Antibody substitutions against the regulator YhcF

The target is YhcF, a GntR-family DNA-binding transcriptional regulator from Actinomycetes. The site is a largely helical surface with adjoining loops, and the binder is an antibody Fv.

Target sequence, possibly a single domain: MIVTVDPAGAVPPFEQLRTQILDQVRTGALAVGTRLPTIRVLAEELGIAPNTVARAYRELEQDGVLETRGRNGTFVTAFGDAAQRRVQQEAASLAALVRRLGVDPREALRLVAAALRD

Starting design: VH: QVQLVQSGAEVKKPGASVKVSCKAFGYTFTSYLIHWVRQAPGQGLEWVGWIHPKIGNTRYAQKFQGRVTMTRDTSISTAYMELSRLRSDDTAVYYCARWDYSDEDAGFDYWGQGTMVTVSS VL: DIQMTQSPSSVSASVGDRVTIACQASQSVDDFLNWYQQRPGKAPQLLIYKASSLQSGVPSRFSGSGSGTDFTLTINSLQPEDFATYYCQQDWGDTATFGGGTKLEIK

Structure prediction before any mutation:
Amino acid sequence: MIVTVDPAGAVPPFEQLRTQILDQVRTGALAVGTRLPTIRVLAEELGIAPNTVARAYRELEQDGVLETRGRNGTFVTAFGDAAQRRVQQEAASLAALVRRLGVDPREALRLVAAALRD
Amino acid sequence: QVQLVQSGAEVKKPGASVKVSCKAFGYTFTSYLIHWVRQAPGQGLEWVGWIHPKIGNTRYAQKFQGRVTMTRDTSISTAYMELSRLRSDDTAVYYCARWDYSDEDAGFDYWGQGTMVTVSS
Amino acid sequence: DIQMTQSPSSVSASVGDRVTIACQASQSVDDFLNWYQQRPGKAPQLLIYKASSLQSGVPSRFSGSGSGTDFTLTINSLQPEDFATYYCQQDWGDTATFGGGTKLEIK
């Protein structure tokens, strides 16, 4: 795992770390089942507070990206598949609603596009 | 035995700077963060910032950005906090405290005795 | 920044009483919440870390609970040496903030 943190940057260090790990999981650079460094080791390598790493790991756990197995460590989960499945389920539900209400599908797409732009 | 020993009390005029030292004993200095916390007379605790002694990286509370500089000298296991452009409301006891890396959850487990900085007009 | 609000600002109680001090964060800090005791003229001392873990050497009459935004420190069977000011402190991420403190007065 290759991560960098700019303590002087506009984005908080924990957010920089969180987004870099998330991107590496999404792209497959961090494979499912990969064990991450301990909070202490990573914080020492990056020159940041241990609880900065802890926050990043905890937020990724809350999103289902990482899993903590007690003293065995923190591991990458199969996150990407779950997120795409969830979005597909919601899209199917929306499509069913659009058909039930008789909304023009092209207008429905415009409504979704407008919602995503925010 | 773990101990943090701070420099002695300082009396300063407004506009001056002060540099407080914190010497660490009884542990590997570069393996633990040093935080700085101050307390004005009769007031609560206020976090100033931290330094990572191994790398030298720092993080400061927004209130102190541009006025505080934290440094260290690993050869003598000593951390420093310098506060510039002093004003009367900077009058406080300044503490250094260690953050224990042995567990991610440890908090500030050892504190220095405090350094009184008085800024008199 | 994450603001920490303590209540009450002071409390008066008798030896043997149970005292509860509350701390509220402006946003979730998960369980990254510590409690400190400060006796007059002394540096603070760590009592509780990670919301509920008792620091070594701290009497078992002290306990902490909570997660997210709402936390409590409880002192069971108050002793005369517990006269002090108590602070909560979050260390969720790259900064720290303290609550305003609770002064405990023993009659």
């Amino acid at each position: 795992m290759i991560v960098t943190v700019d303590p002087a940057g506009a984005v908080p260090p924990f957010e920089q770390l969180r987004t870099q790990i998330l991107d590496q999981v999404r792209t497959g650079a961090l494979a499912v089942g990969t064990r991450l460094p301990t909070i202490r080791v990573l914080a020492e390598e990056l020159g940041i507070a241990p609880n900065t790493v802890a926050r990043a790991y905890r937020e990724l756990e809350q999103d289902g990206v990482l899993e903590t197995r007690g003293r065995n460590g923190t591991f990458v989960t199969a996150f990407g598949d779950a997120a795409q499945r969830r979005v597909q389920q919601e899209a199917a539900s929306l499509a069913a609603l659009v058909r039930r209400l008789g909304v023009d599908p092209r207008e429905a797409l415009r409504l979704v596009a407008a919602a995503l732009r925010d | 035995q773990v101990q943090l020993v701070q420099s002695g009390a300082e009396v300063k005029k407004p506009g001056a700077s002060v540099k407080v030292s914190c010497k660490a004993f009884g542990y590997t200095f570069t393996s633990y963060l040093i935080h700085w916390v101050r307390q004005a007379p009769g007031q609560g605790l206020e976090w100033v910032g931290w330094i990572h002694p191994k790398i030298g990286n720092t993080r400061y509370a927004q209130k102190f950005q541009g006025r505080v500089t934290m440094t260290r000298d690993t050869s003598i296991s000593t951390a420093y906090m310098e506060l510039s452009r002093l004003r009367s409301d900077d009058t406080a006891v300044y503490y250094c405290a260690r953050w224990d890396y042995s567990d991610e959850d440890a908090g500030f487990d050892y504190w220095g005795q405090g350094t009184m900085v008085t800024v008199s007009s | 920044d994450i603001q920490m609000t303590q209540s009450p600002s002071s409390v008066s109680a008798s030896v043997g009483d149970r005292v509860t001090i509350a701390c509220q964060a402006s946003q979730s800090v998960d369980d990254f919440l510590n409690w400190y005791q400060q006796r007059p003229g002394k540096a603070p001392q760590l009592l509780i870390y990670k919301a509920s873990s008792l620091q070594s050497g701290v009497p078992s009459r002290f306990s902490g609970s909570g997660s997210g935004t709402d936390f409590t420190l409880t002192i069971n069977s108050l002793q005369p040496e517990d006269f002090a000011t108590y602070y909560c402190q979050q260390d969720w991420g790259d900064t720290a903030t303290f609550g305003g403190g609770t002064k405990l007065e023993i009659k």

Numbering runs sequentially along each chain, without an antibody scheme, and binder residues are always marked heavy or light. At the start, the heavy chain mainly covers target Gly47 to Pro50, while the light chain meets the helical stretch from Asn51 to Arg58. All structures and outcomes here are computational predictions, not measurements.

Problem: Light Phe32 rests against target Asn51, Ala54 and Arg58. Should we worry that light F32Y might harm binding?

Solution: No, predicted binding is about the same, and the start remains the running best. Tyrosine keeps only the Asn51 contact, and light Asp31 loses its salt bridge to target Arg58. New contacts from heavy Asn57 and heavy Arg59 may compensate.

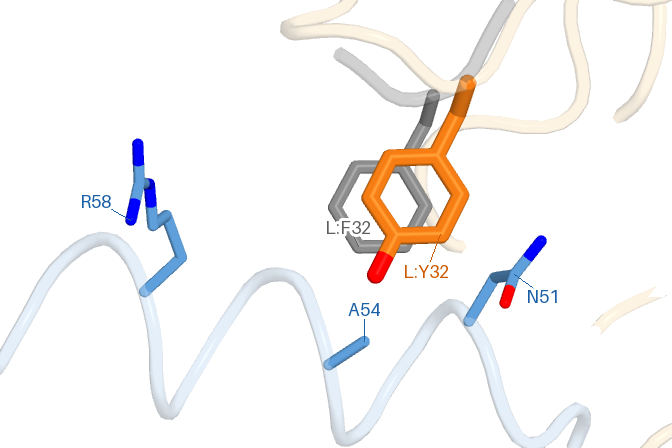
Light F32Y beside target Asn51, Ala54 and Arg58, with the old side chain gray, the new one orange and target residues blue. Throughout, dashed lines are the polar contacts of just the one model drawn; some don't hold up in repeat predictions, and the text doesn't count them.

Problem: Heavy Asp100, in CDR-H3, has no consistent target contact. In which direction, if any, does heavy D100E move binding?

Solution: The prediction shows no real change, and the substitution is set aside. Despite small shifts nearby, glutamate also finds no steady partner, which probably explains why a longer acid matters little.

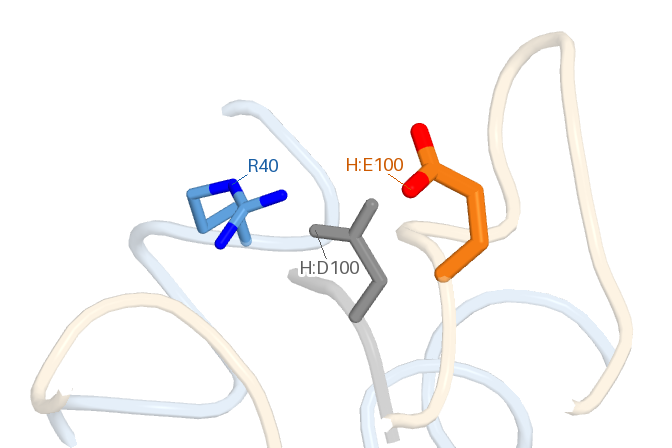
Heavy D100E with target Arg40.

Problem: Heavy Trp99 lies against target Pro50 and Asn51, and light Gly93 shares a backbone-to-backbone hydrogen bond with target Thr52. Does a candidate with heavy W99F and light G93L gain or lose affinity?

Solution: It loses a great deal of predicted affinity, and the start stands. No reliable bound arrangement emerges. Leucine may crowd a close backbone approach that glycine allows, but the two substitutions cannot be separated.

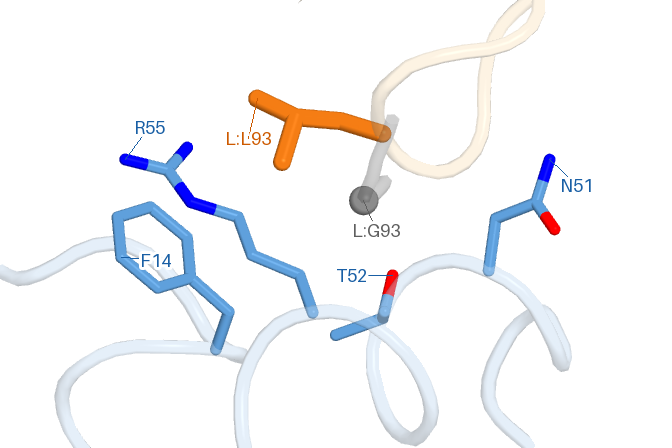
Light G93L with target Phe14, Asn51, Thr52 and Arg55.

Problem: Light Asp91 hydrogen-bonds to target Asn51 through both backbone and side chain. Is light D91N cause for concern?

Solution: Yes, binding is predicted to worsen, so aspartate stays. Asparagine is similar in size but neutral, with a hydrogen-bond donor replacing an acceptor. The modelled complex is too uncertain for contacts to explain the loss.

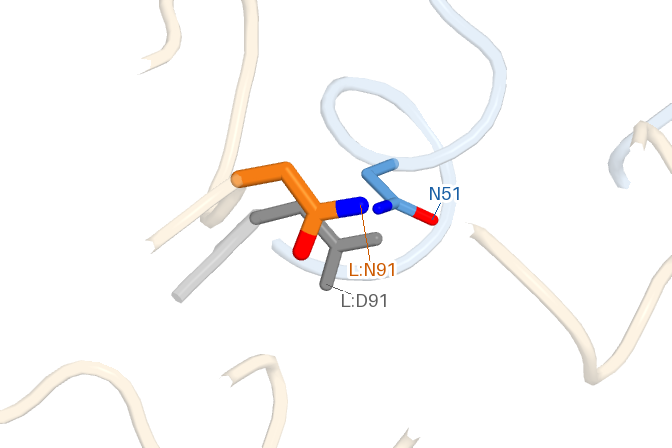
Light D91N with target Asn51.

Problem: Heavy Trp99 contacts target Pro50 and Asn51, while heavy Tyr101 contacts target Arg40 and Pro50. Which way does binding move with heavy W99Q and heavy Y101L?

Solution: Sharply upward in the prediction, and this candidate becomes the running best. The glutamine only grazes Asn51, and the leucine sits against Pro50. In CDR-H2, heavy Asn57 reaches target Pro7, while heavy Arg59 meets target Pro13 and hydrogen-bonds to the backbone of target Gly9. Some packing on target Pro50 and Gly47 is lost. Less bulk in CDR-H3 may let the antibody settle better, though neither substitution can be credited alone.

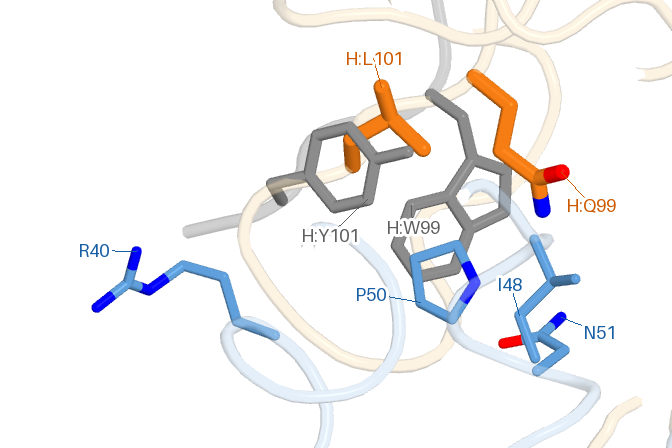
Heavy W99Q and heavy Y101L with target Arg40, Ile48, Pro50 and Asn51.

Problem: Heavy Asn57 touches target Pro7 and hydrogen-bonds to the target backbone at Leu46 and Gly47. Does heavy N57Y gain or lose affinity?

Solution: Computed affinity falls steeply, and asparagine is kept. The candidate has no dependable placement. A bulky ring probably cannot reproduce the bonds that a short amide makes to this loop.

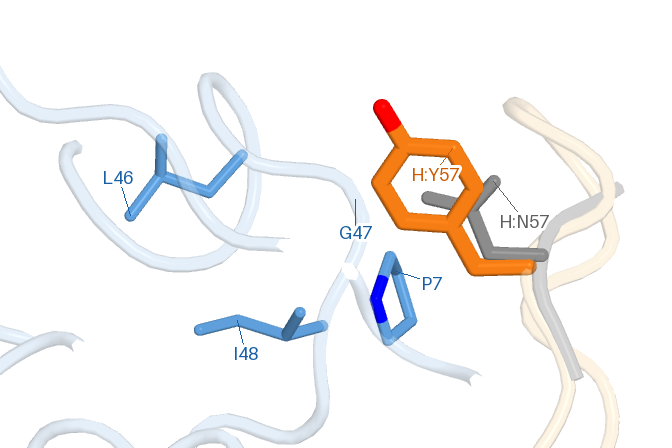
Heavy N57Y, laid onto the earlier design's pose, with target Pro7, Leu46, Gly47 and Ile48.

Problem: Light Trp92 lies against target Arg55 and Arg58, and its backbone hydrogen-bonds to Arg55. Should light W92D worry us?

Solution: Yes, binding is predicted to be far worse, and the candidate is dropped. Its position on the target is unresolved. An acid might seem a natural partner for arginines, but these probably favor a broad ring to lie against.

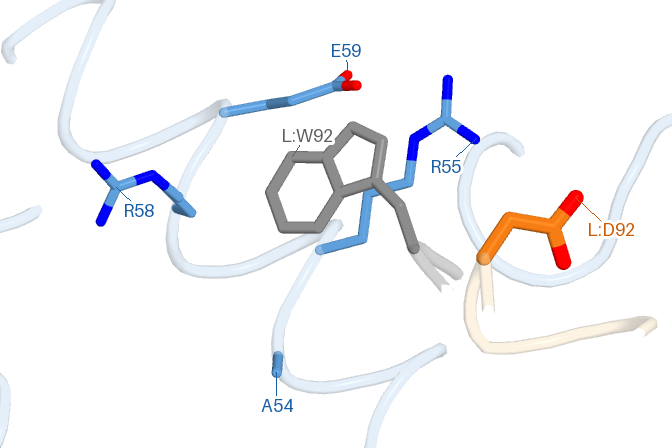
Light W92D with target Ala54, Arg55, Arg58 and Glu59.

Problem: Light Asp30 both touches target Arg58 and forms a salt bridge with it. In which direction does light D30L shift binding?

Solution: Far downward in the model, so aspartate remains. Leucine still touches Arg58 but cannot pair with its charge. Light Asp31 and light Phe32 also lose their hold on that arginine, suggesting that the acid at light position 30 helps position it for the whole loop.

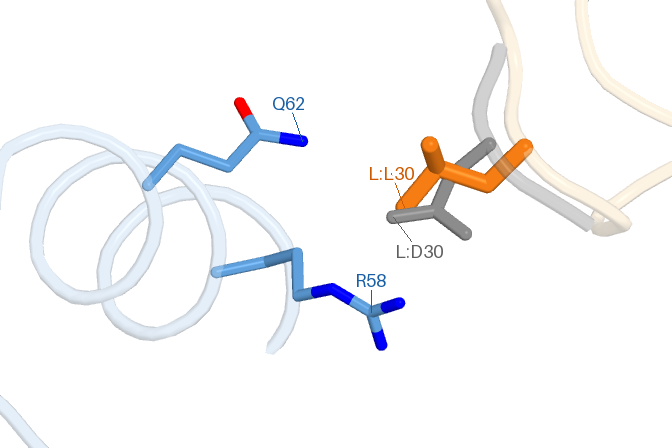
Light D30L with target Arg58 and Gln62.

Problem: Heavy Asp105 only brushes target Asn51. Is affinity gained or lost with heavy D105N?

Solution: Predicted affinity is gained, and the substitution joins the running best. The new residue's backbone hydrogen-bonds to Asn51, heavy Glu104 meets target Pro50, and light Lys50 no longer sits near the like-charged target Arg58. Since the new bond uses the backbone, removing the charge may help by letting the loop settle differently.

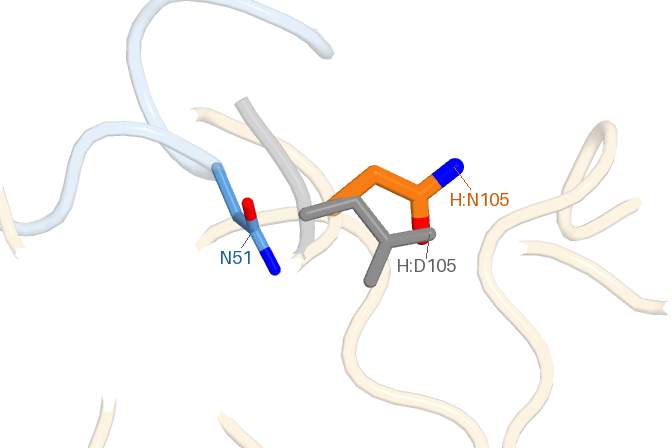
Heavy D105N with target Asn51.

Problem: Light Asp31 forms a salt bridge with target Arg58. Is there reason to fear light D31Q?

Solution: Yes, binding is expected to weaken, and the running best is unchanged. Glutamine finds no lasting contact, and light Asp30 stops packing against Arg58, although light Gly93 gains a backbone bond to target Asn51. Losing a negative charge beside the arginine is the likely cost.

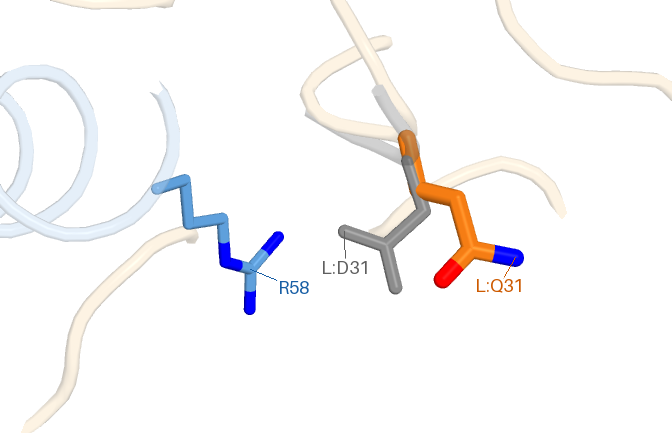
Light D31Q with target Arg58.

Problem: Heavy His52 sits against target Gly47 and Ile48. Which direction does binding take with heavy H52N?

Solution: Steeply downward by prediction, so histidine stays. No trustworthy complex is available to inspect, but the smaller amide may fail to cover this loop as the ring does.

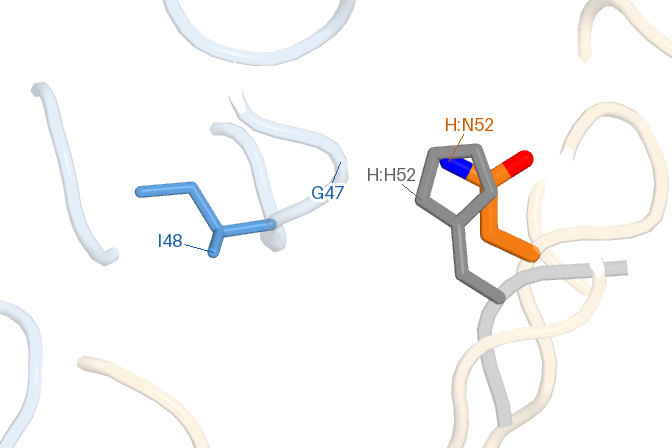
Heavy H52N with target Gly47 and Ile48.

Problem: Heavy Leu101 touches target Pro50, close to where heavy His52 meets target Gly47 and Ile48. Does combining heavy H52N with heavy L101F gain or lose affinity?

Solution: It loses heavily in modelled affinity, and neither substitution is kept. The placement is again uncertain. Heavy H52N alone suffices for a large loss, so we learn only that phenylalanine does not rescue it.

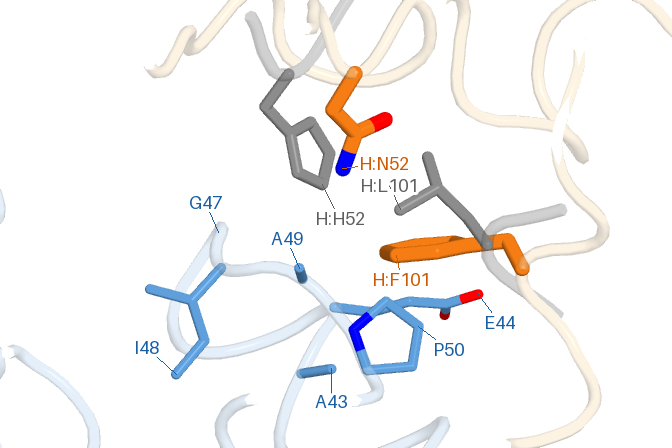
Heavy H52N and heavy L101F with target Ala43, Glu44 and Gly47 through Pro50.

Problem: Heavy Trp50 covers target Ile48 and Ala49, while heavy Asn57 touches target Pro7 and bonds to the backbone of target Gly47. Should we be uneasy about heavy W50V with heavy N57L?

Solution: Yes, predicted binding worsens, and the pair is discarded. Valine has no steady contact, while leucine touches Pro7 and Ile48 without the hydrogen bond. Heavy Arg59 loses its bonds to the target backbone, and heavy Lys54 its salt bridge to target Glu44. Lost ring packing and lost polar bonds may both contribute.

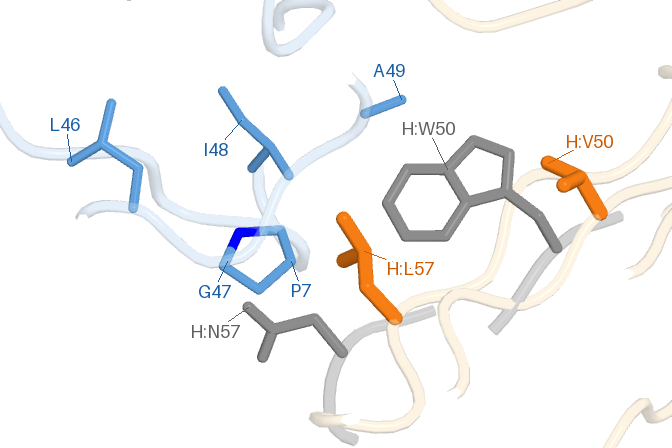
Heavy W50V and heavy N57L with target Pro7 and Leu46 through Ala49.

Problem: Light Trp92 spans target Arg55 and Arg58. Which way does light W92M send binding?

Solution: Strongly downward in the computation, so tryptophan is retained. Methionine touches Arg55 but loses the backbone bond to it and the contact with Arg58. With aspartate also faring poorly, the position appears to need a large aromatic surface.

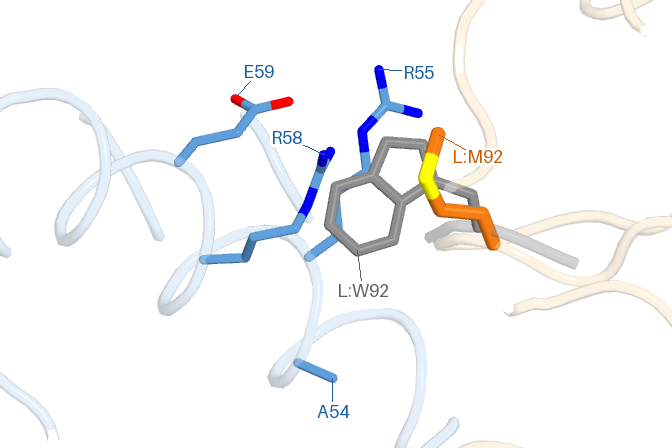
Light W92M with target Ala54, Arg55, Arg58 and Glu59.

Problem: Light Asp91 still holds target Asn51 by backbone and side chain. Does light D91M gain or lose affinity?

Solution: It gains predicted affinity and becomes the running best. Methionine keeps the backbone bond, heavy Gln99 now hydrogen-bonds to Asn51, and heavy Ser102 meets target Arg40. In exchange, heavy Asn105 loses its Asn51 bond, heavy Leu101 eases off target Pro50, and light Lys50 is again near target Arg58. Glutamine may be taking over the aspartate's role. Charge removal alone is an unlikely explanation, since light D91N fares worse, albeit before that glutamine is present.

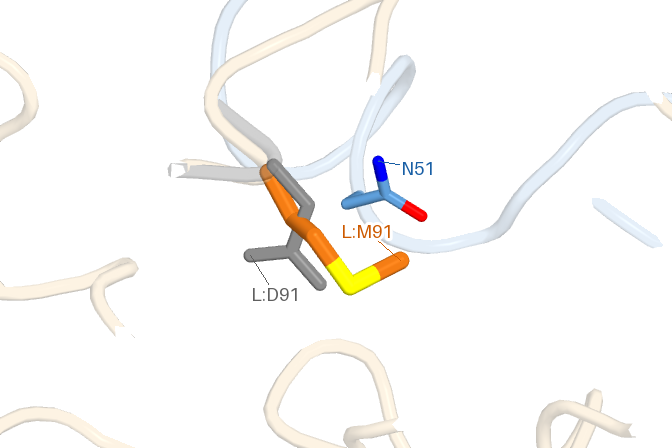
Light D91M with target Asn51.

Problem: Heavy Leu101 now only skims target Arg40, Ile48 and Pro50, while light Phe32 rests on target Asn51, Ala54 and Arg58. Should heavy L101N with light F32V concern us?

Solution: Yes, modelled binding declines, and the running best stands. Asparagine just grazes Pro50, and valine scarcely reaches Asn51. Other contacts form at Asn51, but light Asp30 loses its packing on Arg58 and light Asp31 its salt bridge. Light F32Y shows those same losses without a penalty, so the missing ring or the heavy substitution may be what matters.

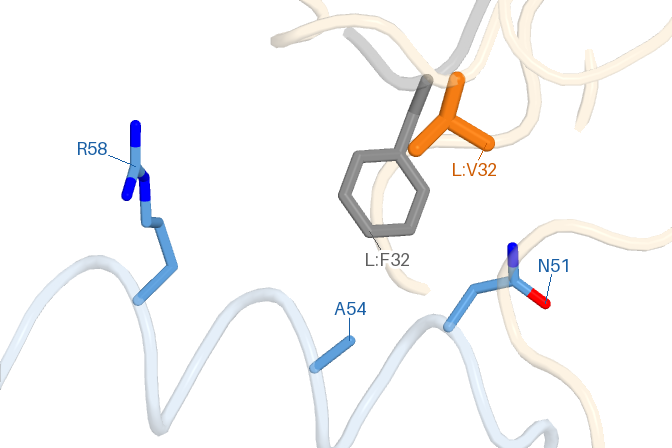
Light F32V with target Asn51, Ala54 and Arg58.

The best design overall carries heavy W99Q, heavy Y101L, heavy D105N and light D91M. It is predicted to bind far better than the start, with a confidently modelled interface.

Final design: VH: QVQLVQSGAEVKKPGASVKVSCKAFGYTFTSYLIHWVRQAPGQGLEWVGWIHPKIGNTRYAQKFQGRVTMTRDTSISTAYMELSRLRSDDTAVYYCARQDLSDENAGFDYWGQGTMVTVSS VL: DIQMTQSPSSVSASVGDRVTIACQASQSVDDFLNWYQQRPGKAPQLLIYKASSLQSGVPSRFSGSGSGTDFTLTINSLQPEDFATYYCQQMWGDTATFGGGTKLEIK

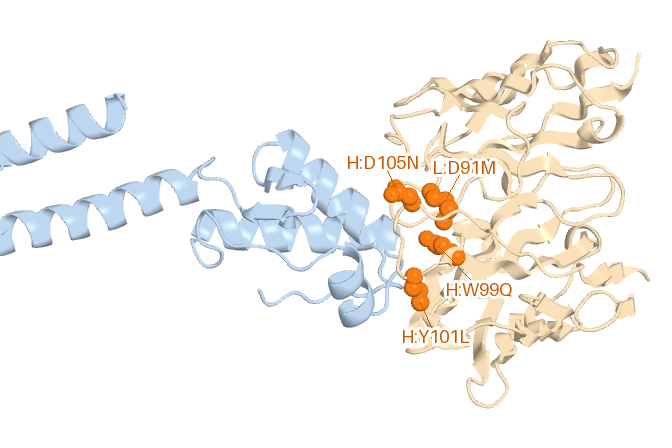
The whole final complex, with the target pale blue, the binder pale orange and side chains that differ from the start as orange spheres.

Around target Arg55 and Arg58, the predictions favor acids at light positions 30 and 31, an aromatic ring at light 32 and tryptophan at light 92. Along the target's Gly47 loop they favor histidine at heavy 52 and asparagine at heavy 57. Heavy Trp50 and light Gly93 also look worth keeping, though each is changed only in a pair, and heavy Arg59 and light Asp94 extend the interface toward the target's N-terminus.

Near target Pro50 and Asn51, the predictions favor neutral, nonaromatic side chains at the altered positions: heavy Gln99 together with heavy Leu101, plus heavy Asn105 and light Met91. They argue against removing the acids beside target Arg58, replacing the rings at light 92 or heavy 52 with smaller groups, and putting a bulky ring where heavy Asn57 bonds to the target backbone.